# A minibinder against an SsgA family regulator

A tyrosine projects from a loop of the target, an SsgA family sporulation and cell division regulator from Actinomycetota, offering both a ring to lean against and a hydroxyl for hydrogen bonding. The starting design, a helical minibinder of 70 residues, takes up both.

Target sequence: MSSSTTVSAELGLRLVVPGRPAVPLLAGLDYASDDPYAIRMTFYVGNDDPVEWIFARELLTVGIVRPVGDGDVRVGPGTDRILHISLSSPFGTALFEVPLAPLADFLHQTYRLVSAGHESEFVDIDVELENLLWPS

Starting binder: MRKLSARRLYIILLTDREKADEILEKLYEIMEKLYETGELEEYYEDPERREEIDDLFAMVETWAERKERQ

Modelled complex:
């Protein structure tokens, strides 16, 4: 089995709604060693199509320690072992409360698969450019 | 996916400075070759390609200008 090339997890998180109780959601987390810089997070919102966001792994890791941002994405520590993830779009900003322990455990597993600072060893830039410039 | 592929590259450019310089240099060489062969305008005529890589090529031009000042 090639499960050593990927890491997956699911976690429960909450969407913060002003003036209302936070809404519990399920999210999927996926990492693959052939895309070593990125984390895919899939939000399952009721009966609607899942919403997918791609994060820099480093953004999430630094965000555990201190507030950081990258355009439409902001990550930072909250209270009581919670991480805040804020996603912005033209339609507004969504704030998520993410449990720190399972997220940190997931990130730790990704770093066992591809160490920090060694991501470039898992990417062939010539192939990436070819796929981008001349897609099939 | 095309959209996903461009995002992969952008994340590398934001995260790994040394790899970013390598990527931009390779893109510059490809763009220069396309220009010399007269193929660059034909490449940009494909709206799908233009939409996905236009910002990346702009970054290459900025990078190239800085290299020329050295």
């Amino acid at each position: 089995m090639s499960s050593s090339t990927t890491v997956s997890a699911e976690l429960g998180l909450r969407l913060v709604v002003p003036g209302r109780p936070a809404v519990p959601l399920l999210a999927g987390l996926d990492y693959a060693s052939d895309d070593p810089y990125a984390i895919r997070m899939t939000f399952y919102v009721g009966n609607d199509d899942p919403v997918e966001w791609i994060f820099a792994r480093e953004l999430l890791t630094v965000g555990i320690v201190r507030p950081v941002g990258d355009g439409d994405v902001r990550v930072g520590p909250g209270t009581d072992r919670i991480l805040h993830i804020s996603l912005s779009s033209p339609f507004g900003t969504a704030l998520f409360e993410v449990p720190l322990a399972p997220l940190a455990d997931f990130l730790h597993q990704t770093y066992r698969l591809v160490s920090a600072g060694h991501e470039s060893e898992f990417v062939d830039i010539d192939v990436e450019l070819e796929n981008l410039l001349w897609p099939s | 996916m095309r959209k996903l592929s461009a995002r992969r590259l952008y994340i590398i450019l934001l995260t790994d400075r040394e790899k970013a310089d390598e990527i931009l240099e390779k893109l510059y060489e490809i763009m220069e070759k396309l220009y010399e062969t007269g193929e660059l305008e034909e490449y940009y005529e494909d709206p799908e390609r233009r939409e996905e890589i236009d910002d990346l090529f702009a970054m290459v031009e900025t990078w190239a200008e800085r290299k020329e000042r050295q």

That tyrosine is Tyr37, met by binder Ile11, Ile12, Thr15 and Asp16. Elsewhere, binder Arg8 pairs with target Asp35 and Glu128, while the binder's second helix lies along target Ile125, Leu129 and Leu133. All structures and binding effects here are computed estimates that only experiments could confirm.

## The patch from Leu132 to Trp134

The first trial, E52I, gives a better predicted binder. Glu52, in the binder's fourth helix, has no stable partner, whereas isoleucine rests against target Leu132. Covering a leucine with hydrocarbon plausibly helps, although contacts also shift along the first helix. The replacement is carried forward.

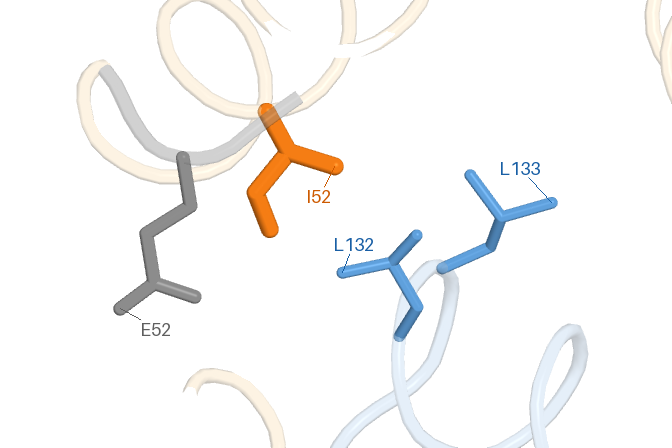
E52I beside target Leu132 and Leu133, with the old side chain gray, the new one orange and target residues blue. The close-ups each come from a single predicted structure, whose polar contacts are dashed; the description keeps to bonds found in a majority of the models.

With L27T/I52F, the design is a poorer predicted binder than the best design so far. Phe52 still meets target Leu132, and position 27 trades a glancing touch on target Leu133 for one on Leu129. Binder Leu56 loses its hold on Leu132. Either the bulkier ring or the small, polar threonine could be responsible.

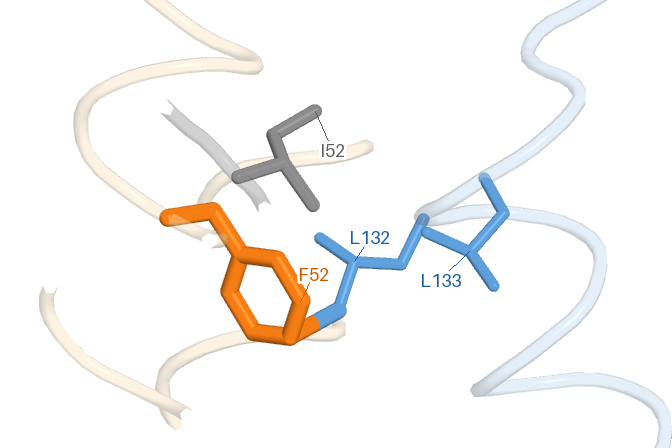
I52F beside target Leu132 and Leu133.

Y43R, in the third helix, makes a poorer predicted binder. The binder's tyrosine lies against target Leu133 and Trp134 and hydrogen-bonds to the Leu133 backbone. Arginine keeps only the Trp134 contact, suggesting that a flexible, charged chain covers this patch less well than a ring.

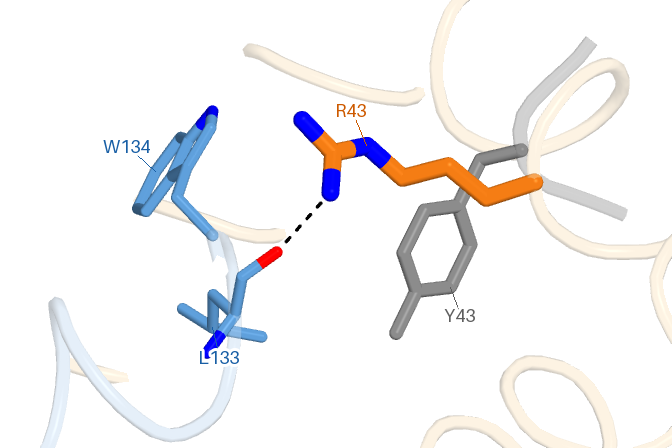
Y43R near target Leu133 and Trp134, with the old binder laid onto the new pose.

L34F leaves the design an equally good predicted binder. The larger ring in the second helix turns a marginal contact with target Trp134 into a fuller one, but binder Leu9 loses touch with target Leu132. The changes may offset each other, and leucine stays.

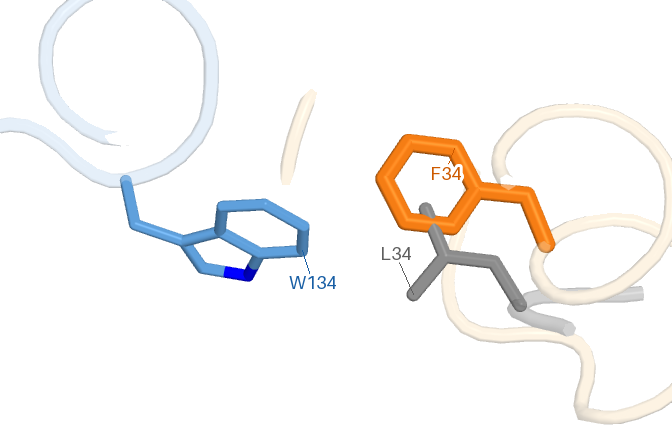
L34F beside target Trp134.

The pair L27K/R49E yields a far poorer predicted binder. Beforehand, binder Leu27 grazes target Leu133, and binder Arg49 brushes Leu133 and Trp134. Afterwards, no reliable pose emerges. Putting a charge at a hydrophobic position could be costly, as could reversing one near an acidic target, but the trial cannot separate them.

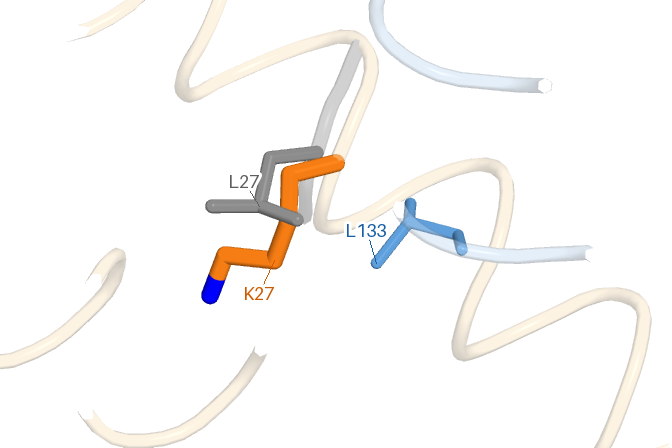
L27K near target Leu133.

## Around Asp35, Tyr37 and Asp70

After L4E, the design is neither a better nor a poorer predicted binder. Leu4, in the binder's first helix, has no lasting target contact. Glutamate forms a salt bridge with target Arg40 but also approaches target Asp35, so attraction and repulsion may cancel. It is not adopted.

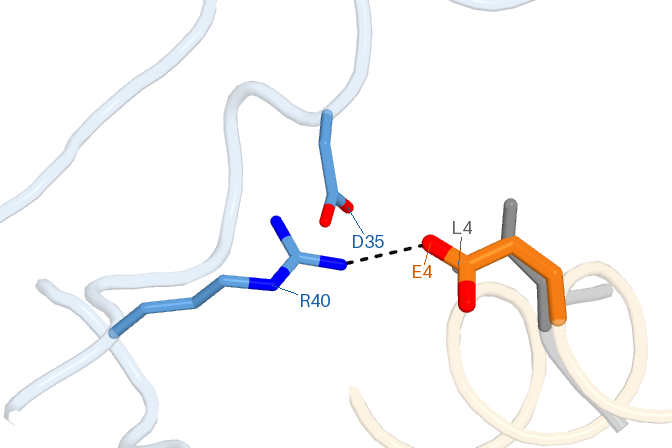
L4E with target Asp35 and Arg40.

L14A/D16S produces a far poorer predicted binder. It removes binder Leu14, which touches target Asp70, and loop residue Asp16, which sits against target Tyr37 and hydrogen-bonds to it. The shorter side chains may fail to reach these partners, though without a dependable model of the complex neither can be singled out.

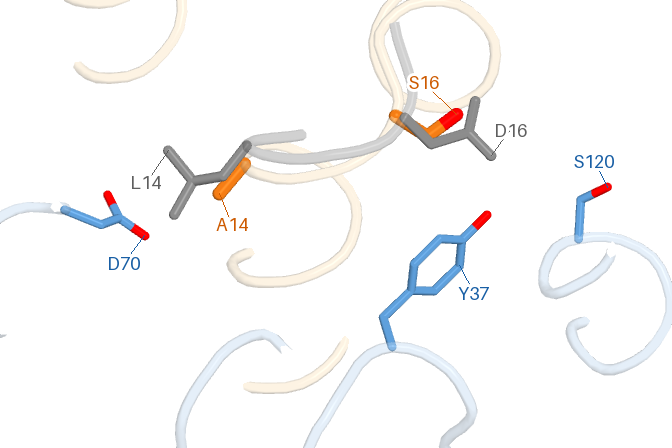
D16S and L14A with target Tyr37, Asp70 and Ser120.

The trial of L14I/Y43V/L56T gives a far poorer predicted binder, with no trustworthy placement on the target. The original side chains span the site: Leu14 meets target Asp70, Tyr43 meets Leu133 and Trp134, and Leu56 meets Leu132 and Leu133. Valine cannot supply the tyrosine's hydrogen bond, and all three new residues are beta-branched, which tends to suit helices less well. Their individual effects remain unknown.

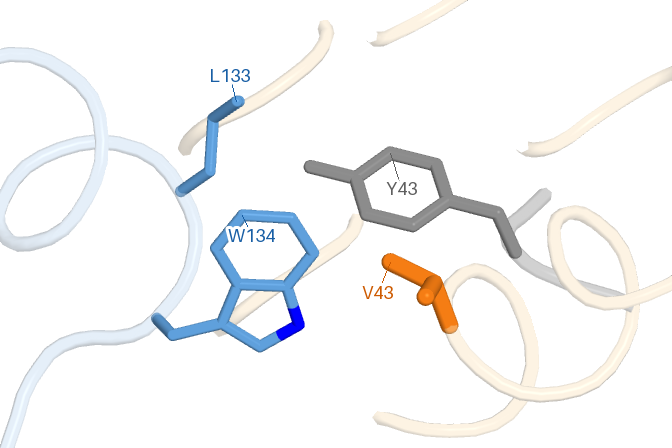
Y43V near target Leu133 and Trp134.

## Along the binder's first helix

R2W/S5A makes a better predicted binder and is carried forward. Trp2 keeps the arginine's contact with target Leu132 but not that with Pro135. Ala5 gives up the serine's hydrogen bond to target Glu128, yet nestles against Glu128, Asn131 and Leu132. Binder Arg49 gains a hydrogen bond to the Leu132 backbone, while Ile52 loses contact with that residue. A more hydrophobic cover over Leu132 may explain the gain, which belongs to the pair jointly.

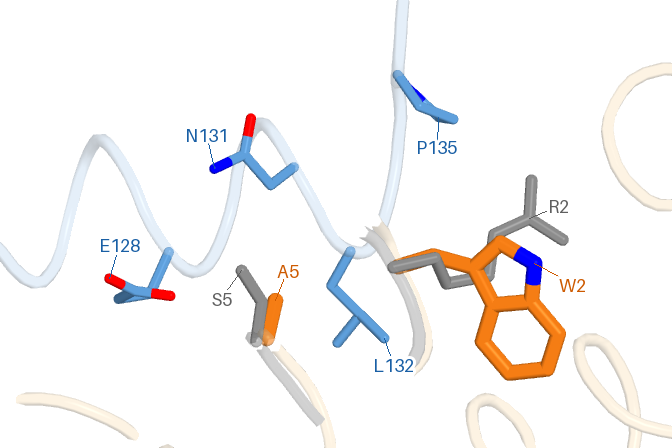
S5A and R2W with target Glu128, Asn131, Leu132 and Pro135.

With I11V, the design is a comparable predicted binder. The shorter side chain lets go of target Ala38 and Phe55 but still reaches Tyr37 and Ala56, which appears to be enough. Isoleucine is retained.

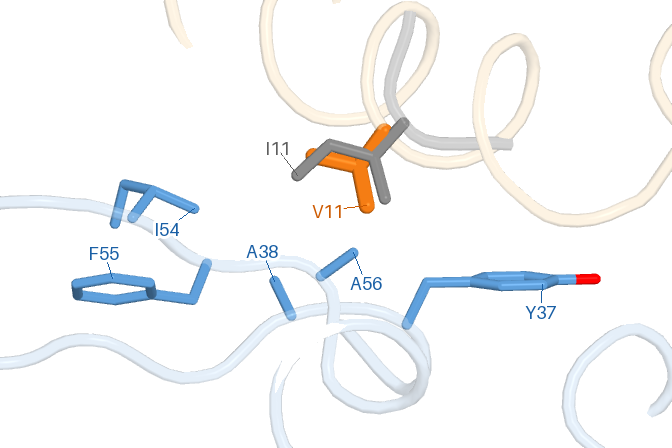
I11V among target Tyr37, Ala38, Ile54, Phe55 and Ala56.

L14K results in a better predicted binder. Leucine can offer only hydrocarbon to target Asp70. Lysine preserves that contact and adds a salt bridge, so complementary charge is the likely benefit, something the earlier alanine and isoleucine could not provide. Lys14 joins the best design so far.

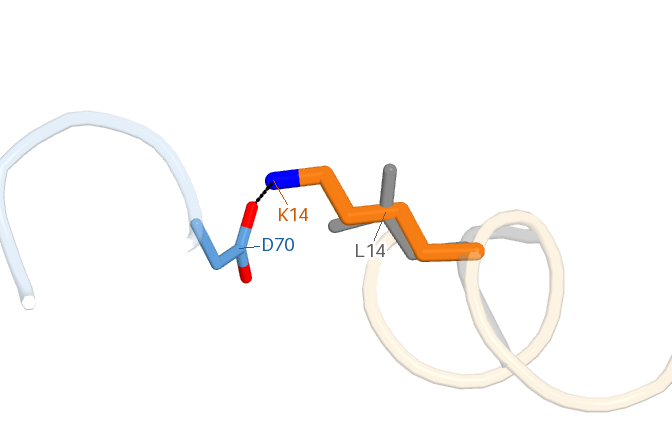
L14K beside target Asp70.

L13V gives a poorer predicted binder. Neither side chain has a persistent target contact, yet binder Lys19 and Lys26 lose touch with target Ile125, and binder Ile53 with target Leu133. The effect seems indirect: leucine may help hold the binder's helices in position.

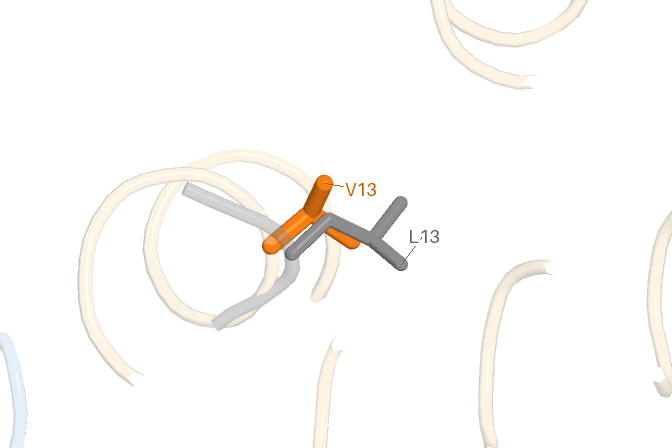
L13V, with no target residue close enough to be drawn.

## Ile125 and the rim of the site

The combination K19A/E22D/L34F is a better predicted binder, and all three replacements are kept. In the second helix, Lys19 lies against target Ser120 and Ile125, whereas alanine only skims these and Tyr37. Asp22 meets Ile125, where glutamate had no regular partner, and Phe34 settles against target Trp134. Binder Arg49 also moves a backbone hydrogen bond from target Leu133 to Trp134. Since L34F alone made no difference earlier, the gain may come from the other replacements or from the combination.

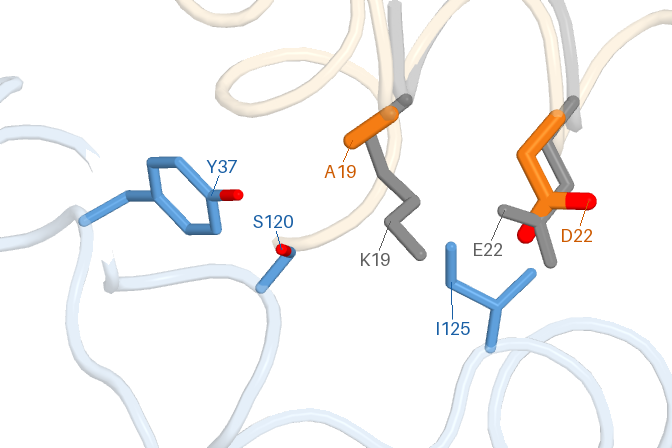
K19A and E22D with target Tyr37, Ser120 and Ile125.

L4E/I11L/D22E leaves a predicted binder on a par with the best design so far. Glu4 again sits between an attractive Arg40 and a repulsive Asp35 on the target. Leu11 adds target Ala38 to its contacts with Tyr37 and Ala56, and Glu22 touches target Ile125 as aspartate does. These positions seem tolerant, unless opposing effects cancel. None of the replacements is adopted.

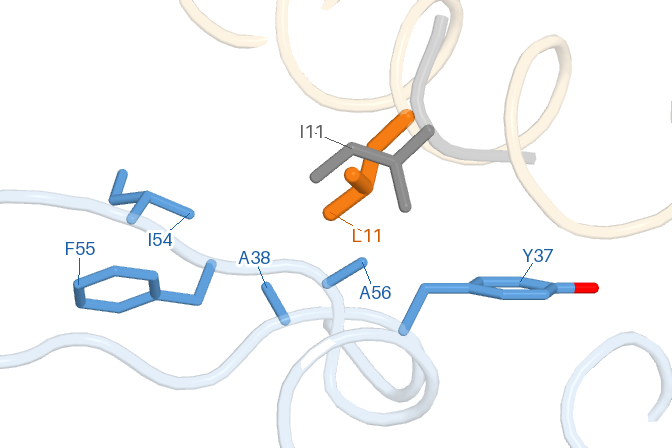
I11L among target Tyr37, Ala38, Ile54, Phe55 and Ala56.

D55L, in the fourth helix, is a poorer predicted binder. Neither aspartate nor leucine engages the target consistently, so the contacts do not explain the loss. Aspartate stays.

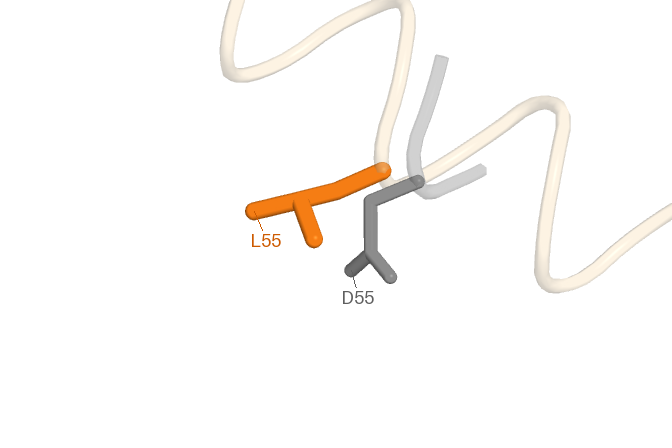
D55L, with no target residue near enough to be shown.

L4E, tried alone on the current design, gives an essentially unchanged predicted binder. Unlike leucine, the glutamate brings a like charge near target Asp35, this time without the Arg40 salt bridge. The lack of a penalty suggests that position 4 matters little, rather than that its charge effects are finely balanced. Leucine remains.

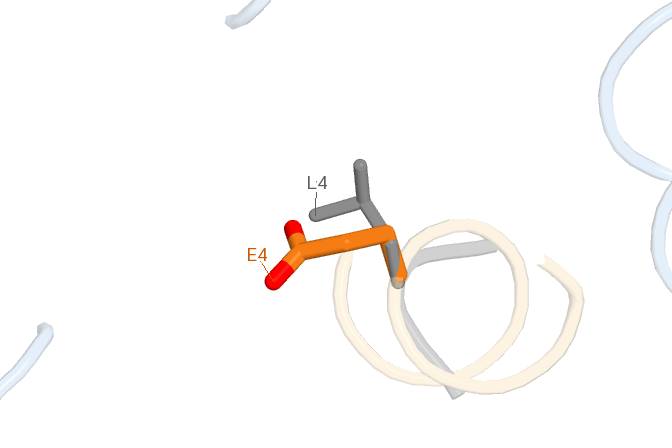
L4E, with no target residue within drawing range.

## The interface as a whole

The best design overall carries R2W/S5A/L14K/K19A/E22D/L34F/E52I. It is a far better predicted binder than the start, and its interface is modelled with confidence.

Final binder: MWKLAARRLYIILKTDREAADDILEKLYEIMEKFYETGELEEYYEDPERREIIDDLFAMVETWAERKERQ

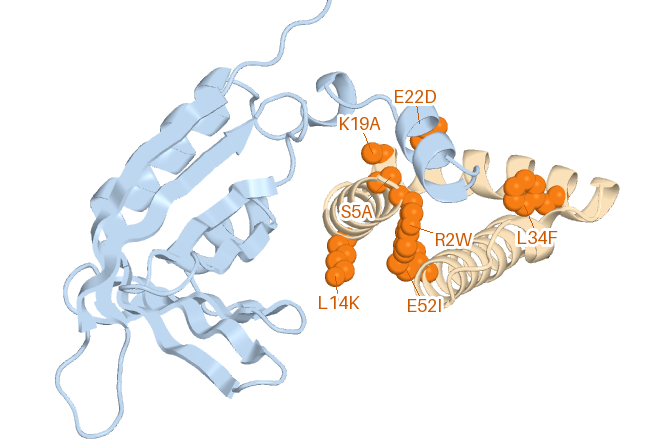
The final complex, with the target pale blue, the binder pale orange and side chains that differ from the start as orange spheres.

The predictions favor hydrophobic cover along target Ile125, Leu129, Leu132 and Leu133, supplied by binder Trp2, Ala5, Leu9, Ile23, Leu27, Ile30 and Ile53. They prefer tyrosine to arginine at binder position 43, beside target Trp134, and isoleucine to glutamate at 52, although the latter's direct contact does not persist. Target Tyr37 is met by aliphatic side chains at binder positions 11 and 12 and a hydrogen bond from Asp16, with some latitude in size at 11.

Around these contacts, the models favor positive binder residues facing target acids: Arg7 and Arg8 at Asp35, Arg8 also at Glu128, Lys26 at Asp126, and Lys14 at Asp70. Only the last is tested by a replacement of its own.

The predictions argue against valine at binder position 13 and leucine at 55, even though neither position holds the target directly. They also discourage the combinations that put polar residues at 27 or 56, reverse the charge of Arg49, or shorten Leu14 and Asp16 together, without showing which replacement in each does the harm.